Design review of a minibinder against a bacterial cold-shock protein

The target was a bacterial cold-shock protein with this sequence: MQQGTVKWFNEQKGYGFIEPSEGGNDIFVHISAVQQAGMQTLREGQKIGFEPQQDPKTNKTSAGNLQEVA

The starting design was an 84-residue minibinder: SSPEERRRRRNLRMLRSMVRIFAGFTDDREDFRDVVRAMAETLRRRGVSARRIIAALREIEDEFPKELREGVEEVIRELERLAQ

This is the structural model for those sequences.
């Protein structure tokens, strides 16, 4: 489980980006992962736990298993 | 440098990063254009000038396949009209 900060999230488009706390490239997040975690949206600056996941078709990495962080 | 300048540079780096990453998740010109437009609108609301956003997009547009580059060029043309 990694931790990051939401950089940008557009609820209408259903996409956003998380800056990992450990550094590295920003990671893409789709609204479906947000909804699967029981949330409606993400807010800029929100701290969030995540696990990198890869789409087996595209081999692109996105954030999954989102968890709110205290 | 000033706090405003540091914030502007940070926003422009964010724009380039997000556009590059999203280019890997779509091959559709209109989808890419619409998301890039939304990103540009966010930066404009944060006070980044249309001129600086155009420059940032032009720095990276040649990295993309023709269809996606055309989507970026549509956003650039929209921003150019706003900068007049």
């Amino acid at each position: 489980m990694q931790q990051g900060t939401v950089k940008w999230f557009n609820e209408q488009k259903g996409y956003g980006f998380i800056e990992p706390s450990e550094g590295g490239n920003d990671i893409f997040v789709h609204i479906s992962a947000v909804q699967q975690a029981g949330m409606q949206t993400l807010r800029e600056g929100q701290k969030i736990g995540f696990e990198p996941q890869q789409d087996p078709k595209t081999n692109k990495t996105s954030a999954g298993n989102l968890q709110e962080v205290a | 440098s000033s706090p405003e300048e540091r914030r502007r540079r940070r926003n422009l780096r964010m724009l380039r990063s997000m556009v590059r990453i999203f280019a890997g998740f779509t091959d559709d010109r209109e989808d890419f254009r619409d998301v890039v437009r939304a990103m540009a609108e966010t930066l404009r609301r944060r006070g980044v000038s249309a001129r600086r956003i155009i420059a940032a997009l032009r720095e990276i547009e040649d990295e993309f396949p023709k269809e996606l580059r055309e989507g970026v060029e549509e956003v650039i043309r929209e921003l150019e009209r706003l900068a007049q």

All structures and effects on binding described here were computed predictions, not measurements.

The first variant, I21Y/G24W, was predicted to bind far worse than the starting design. Both positions lay in the binder's first helix, where Ile21 had rested against the target's Phe17 and Asp26, and Gly24 had only grazed its Lys60. With two large aromatic side chains added, the binder could no longer be placed on the target with confidence. Crowding was a plausible cause, though neither change could be blamed separately. The starting design remained the running best.

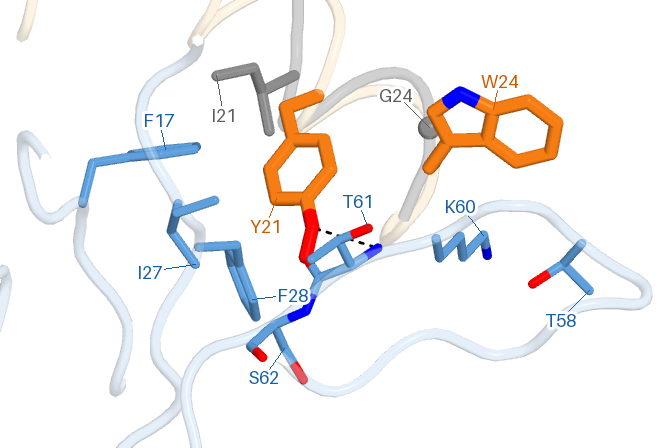
I21Y/G24W near the target's Phe17, Phe28 and Lys60, with old side chains in gray, new ones in orange and target residues in blue. The close-ups each come from a single predicted structure, whose polar contacts are dashed; the text follows the consensus of the predictions, so the two can differ.

Under M14Y, the predicted affinity fell steeply. Met14, also in the first helix, had lain against the target's Lys7, and the tyrosine variant gave no dependable model of the complex. A flexible methionine may have fitted where a rigid ring could not, but there were no new contacts to confirm this. The change was dropped.

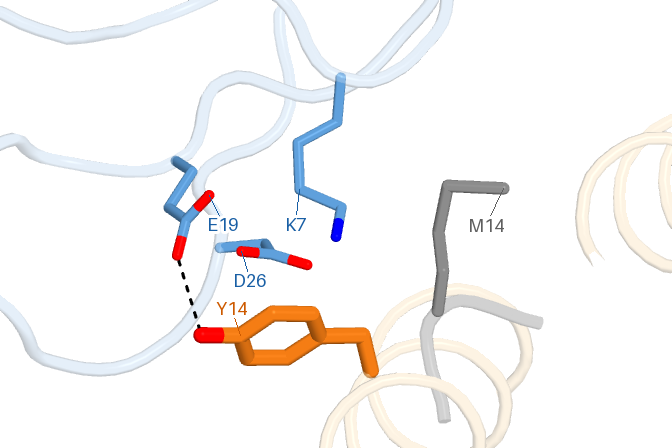
M14Y beside the target's Lys7, Glu19 and Asp26.

As for S17N/M18Y/M39L, the binder ended up with better predicted binding. In the first helix, Met18 had touched the target's Trp8 and Phe17, whereas Tyr18 lay against Lys7, Phe17 and Asp26 and formed a hydrogen bond to that aspartate. The binder's Ser17 had also bonded to Asp26, but Asn17 made no lasting contact. In the second helix, Leu39 kept the methionine's contact with the target's Trp8 and gave up the one with Phe17. The binder's Met14 and Ile21 also lost touch with Lys7 and Asp26, respectively.

An aromatic ring at position 18 may have suited the target's Phe17 well enough to outweigh these losses, although the credit could not be divided among the changes. All three were carried forward in the new running best.

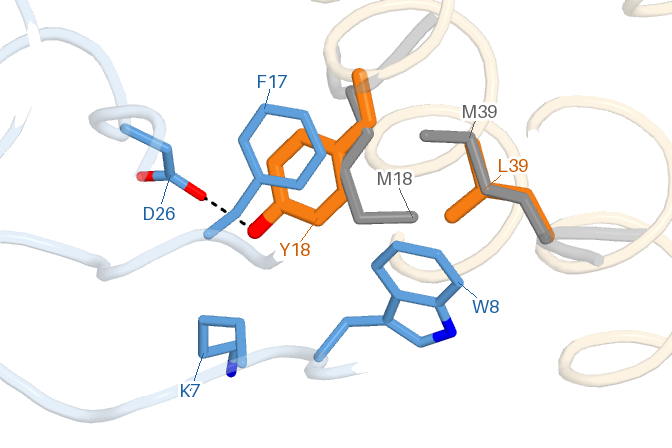
M18Y and M39L with the target's Lys7, Trp8, Phe17 and Asp26.

Carrying Y18F, the binder was expected to bind much like the running best. Removing the hydroxyl removed this residue's hydrogen bond to the target's Asp26, but the ring still met Lys7, Phe17 and Asp26 and now reached Trp8. Meanwhile the binder's Asn17 picked up a hydrogen bond to Asp26, and its Ile21 regained contact there. The hydroxyl therefore seemed dispensable, perhaps because its neighbours compensated. With no clear gain, Tyr18 stayed.

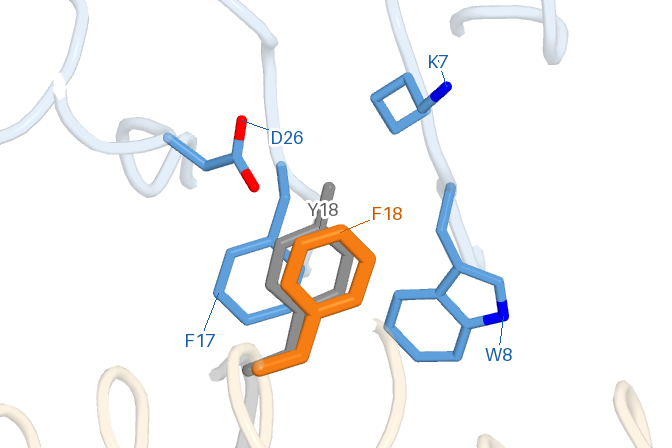
Y18F among the target's Lys7, Trp8, Phe17 and Asp26.

With F25E/T42W/R46A in place, modelled binding was far weaker than for the running best. Phe25 in the first helix had leaned on the target's Phe28 and Lys60. In the second helix, Thr42 had both touched and hydrogen-bonded to the target's Trp8, and Arg46 had formed a salt bridge with its Glu44. No reliable bound arrangement emerged for the variant. Putting a charge beside an aromatic ring, crowding the tryptophan or deleting the salt bridge could each have done harm, and none of the changes was kept.

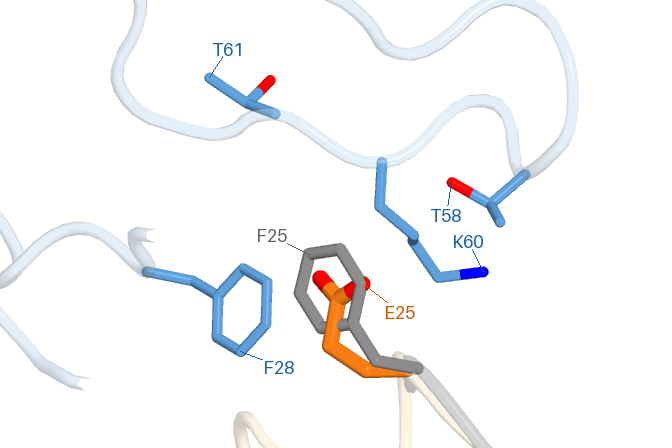
F25E, laid onto the earlier design's pose, near the target's Phe28, Thr58, Lys60 and Thr61.

The Y18W/L39G variant came next, and its computed binding was much weaker than that of the running best. The binder's Tyr18 had engaged the target's Lys7, Phe17 and Asp26, and Leu39 had covered part of the target's Trp8. The variant's position was too uncertain for new contacts to be read. Glycine offers no side chain for packing and tends to destabilize a helix, while tryptophan needs more room than tyrosine, so either could have contributed. Both were set aside.

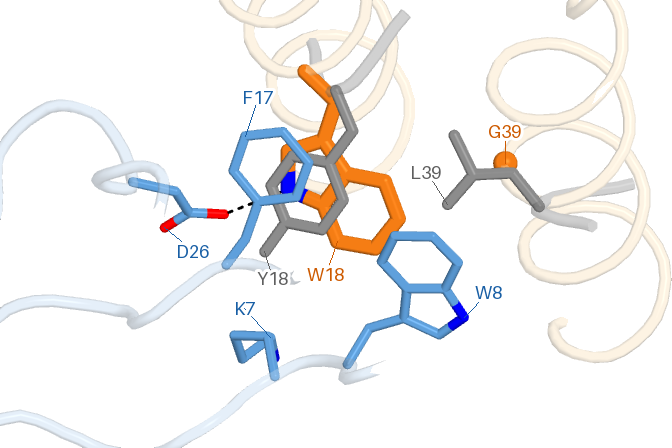
Y18W/L39G with the target's Lys7, Trp8, Phe17 and Asp26.

When R8D/E73R was made, predicted binding improved. Position 8 in the binder's first helix and position 73 in its fourth had no persistent contact with the target before or after, so the contacts did not explain the gain. An indirect effect was conceivable, such as Asp8 easing repulsion within an arginine-rich stretch of the binder, but neither charge reversal was tried alone. Both joined the running best.

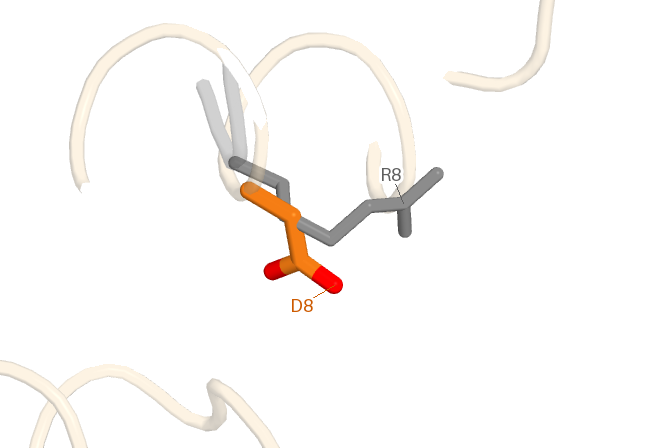
R8D on the binder, with no target residue close enough to be drawn.

Under Y18I, the computed affinity dropped sharply. Tyr18 had spanned the target's Lys7, Phe17 and Asp26, with a hydrogen bond to the last, while isoleucine reached only Phe17. Elsewhere the binder's Met14 regained the target's Lys7 and its Phe22 gained Phe17, but its Phe25 lost Ser62. Set beside the neutral result for phenylalanine, this suggested that the reach and flat face of a ring mattered at position 18, and that a shorter, beta-branched hydrophobic side chain was no substitute. Tyr18 was retained.

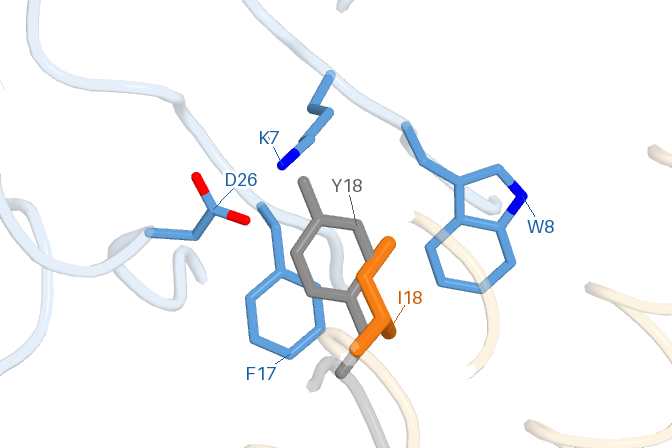
Y18I beside the target's Lys7, Trp8, Phe17 and Asp26.

As for T42Q, the binder came out binding far worse in the prediction. Glutamine still touched the target's Trp8, but it hydrogen-bonded to Glu44, whereas threonine had bonded to Trp8 itself. The binder's Tyr18 also lost contact with the target's Lys7. One hydrogen bond apparently could not stand in for another, perhaps because a long, flexible side chain held the tryptophan less precisely than compact threonine. The running best kept Thr42.

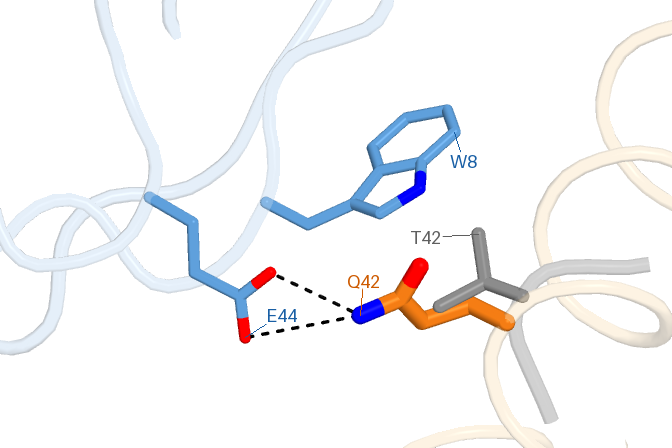
T42Q with the target's Trp8 and Glu44.

Carrying Y18F/L39Y/R46S, the binder was predicted to bind far worse than the running best. Tyr18's hydrogen bond to the target's Asp26, Leu39's contact with Trp8 and Arg46's salt bridge to Glu44 had all been at stake, and the variant yielded no trustworthy complex. Since Y18F alone had been tolerated in an earlier design, suspicion fell on the extra bulk at position 39, the lost charge at position 46, or both. The variant was discarded.

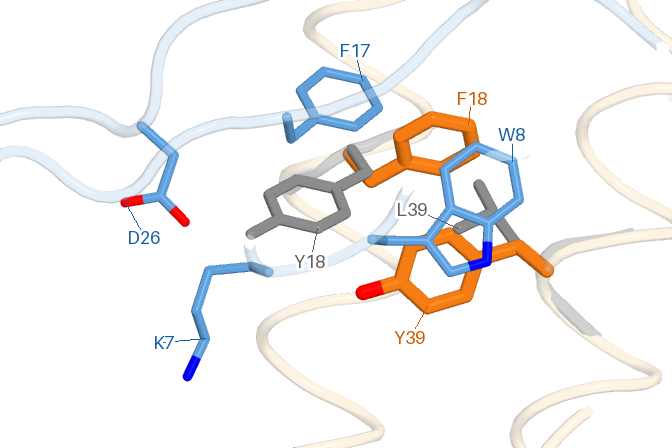
Y18F and L39Y, laid onto the earlier design's pose, near the target's Lys7, Trp8, Phe17 and Asp26.

With F22Y/D34Y in place, binding was expected to be much weaker than for the running best. In the first helix, Tyr22 kept the phenylalanine's contacts with the target's Tyr15 and Phe28 and added a hydrogen bond to Tyr15. In the second, Tyr34 still lay against the target's Lys13 but could not form the salt bridge that aspartate had made. The binder's Phe25 also lost the target's Ser62. The missing charge pair or the cost of fitting a hydroxyl among aromatic rings may have outweighed the new bond. Neither change was kept.

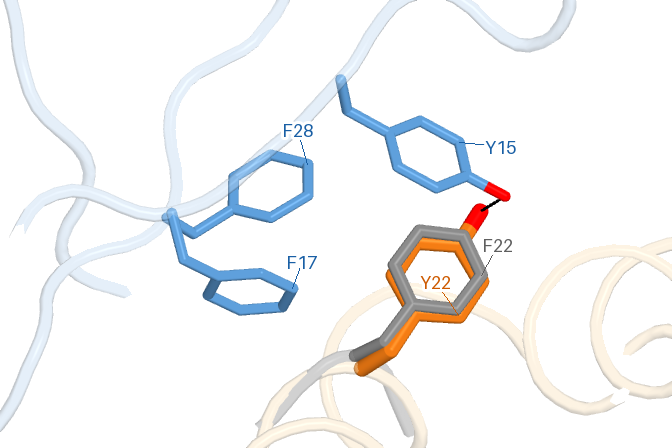
F22Y among the target's Tyr15, Phe17 and Phe28.

For the F25N/A38R/T42S variant, modelled binding fell far below that of the running best. Phe25 had contacted the target's Phe28, Lys60 and Ser62, while Ala38 and Thr42 in the second helix had both sat against its Trp8. The variant could not be docked with any certainty. Asparagine removed a broad nonpolar surface, arginine brought bulk and charge where a methyl group had been, and serine kept threonine's hydroxyl without its methyl. Any of these might have mattered, and the running best was unchanged.

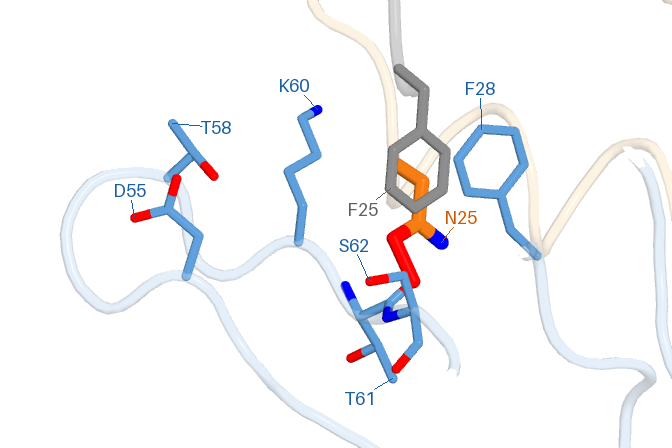
F25N near the target's Phe28, Lys60, Thr61 and Ser62.

When T42V was made, predicted binding was badly compromised. Valine has nearly the shape of threonine, with a methyl in place of the hydroxyl, yet it only brushed the target's Trp8 and could not hydrogen-bond to it. The binder's Tyr18 again lost the target's Lys7. Both single changes at position 42 had now broken the bond to Trp8 and fared poorly, which pointed to that bond as an anchor. Thr42 stayed.

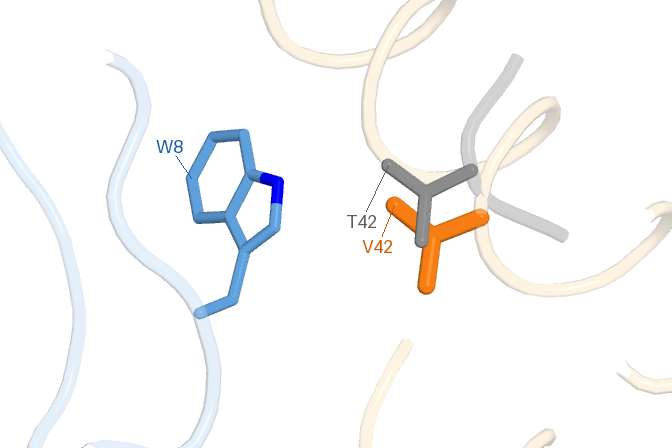
T42V beside the target's Trp8.

Under F22L, the predicted affinity moved upward. Phe22 had touched the target's Tyr15 and Phe28, and leucine kept both while adding Phe17. The binder's Asp31 also came to rest against Tyr15, although its Tyr18 lost Lys7, a contact that was evidently not essential. The smaller, branched side chain seemed to nest among the three target rings better than another ring had. Leu22 was carried into the running best.

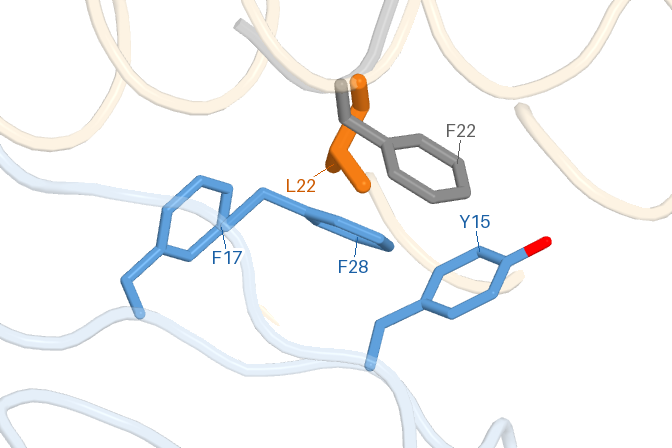
F22L among the target's Tyr15, Phe17 and Phe28.

As for F25Y/D31K, the binder ended up with far worse computed binding. Tyr25 held on to the target's Phe28 and Lys60, lost Ser62 and gained a hydrogen bond to the backbone of Thr61. In the second helix, Asp31 had touched and hydrogen-bonded to the target's Tyr15, whereas Lys31 found no stable partner. The salt bridge between the binder's Asp34 and the target's Lys13 also disappeared. These polar losses offered a likely explanation, though the tyrosine could not be cleared. Both changes were dropped.

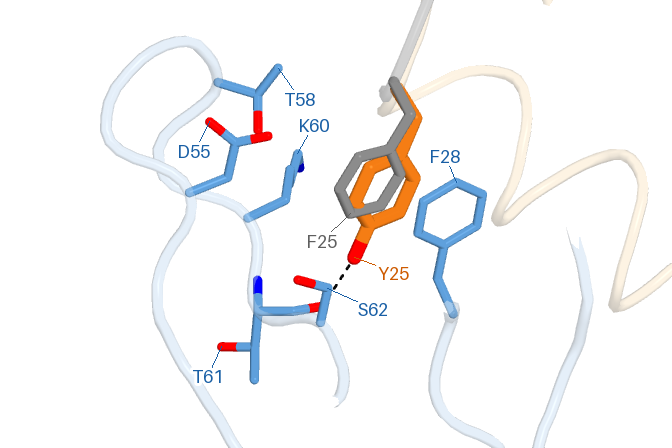
F25Y near the target's Phe28, Lys60, Thr61 and Ser62.

Carrying Y18W/F25N/D31A, the binder was predicted to bind worse than the running best. Trp18 preserved the tyrosine's contacts with the target's Phe17 and Asp26, including the hydrogen bond, and added Lys7 and Trp8. The binder's Ile21, Ala38 and Leu39 gained contacts with the target's Asp26, Lys13 and Phe17, respectively. Against that, Asn25 kept the target's Phe28 and Lys60 but lost Ser62, Ala31 scarcely reached the Tyr15 to which aspartate had bonded, and the binder's Asp34 again lost its salt bridge to Lys13.

The added packing apparently did not repay the loss of a ring and of the polar links. Tryptophan could at least be accommodated at position 18 in this design, which hinted that glycine had been the larger problem in Y18W/L39G. The variant was not kept.

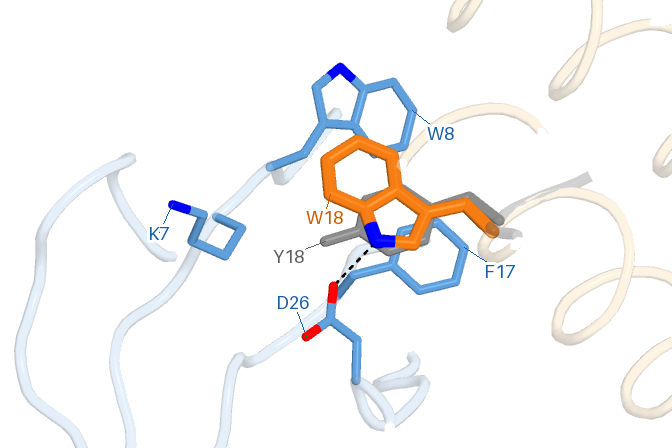
Y18W with the target's Lys7, Trp8, Phe17 and Asp26.

The best design overall carried R8D/S17N/M18Y/F22L/M39L/E73R. It had a confidently modelled interface and was predicted to bind far better than the starting design.

Its sequence was: SSPEERRDRRNLRMLRNYVRILAGFTDDREDFRDVVRALAETLRRRGVSARRIIAALREIEDEFPKELREGVREVIRELERLAQ

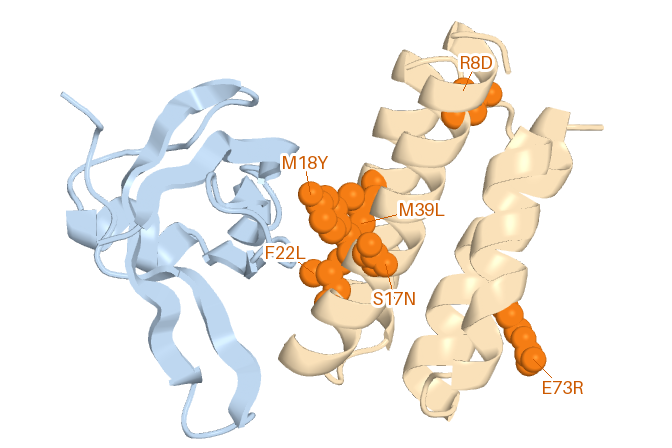
The whole final complex, with the target in pale blue, the binder in pale orange and the side chains that differ from the start as orange spheres.

The predictions favored a binder that covered the target's aromatic strand residues, Trp8, Tyr15, Phe17 and Phe28, with two helices. On the first helix, they favored an aromatic ring at position 18 against the target's Phe17 and Asp26, with tyrosine and phenylalanine about equal, and leucine over phenylalanine at position 22. Ile21 on the target's Phe17 and Phe25 on its Phe28, Lys60 and Ser62 completed that face. Every replacement of those two fared worse, but always in company with other changes.

On the second helix, the clearest preference was for Thr42, with its hydrogen bond to the target's Trp8, and the modest nonpolar side chains of Val35, Ala38 and Leu39 surrounded the same ring. The best design also paired the binder's Asp31, Asp34 and Arg46 with the target's Tyr15, Lys13 and Glu44, respectively. These charges looked worth preserving, though the evidence again came from combined changes.

The predictions argued directly against tyrosine at binder position 14, isoleucine at 18, and glutamine or valine at 42. More tentatively, they argued against added bulk at 21, 24, 38 and 39, glycine at 39, and small polar or acidic side chains at 25. A new hydrogen bond or extra contact did not by itself bring better predicted binding, and the favored designs fitted closely around the target's rings while keeping the second helix's polar links intact.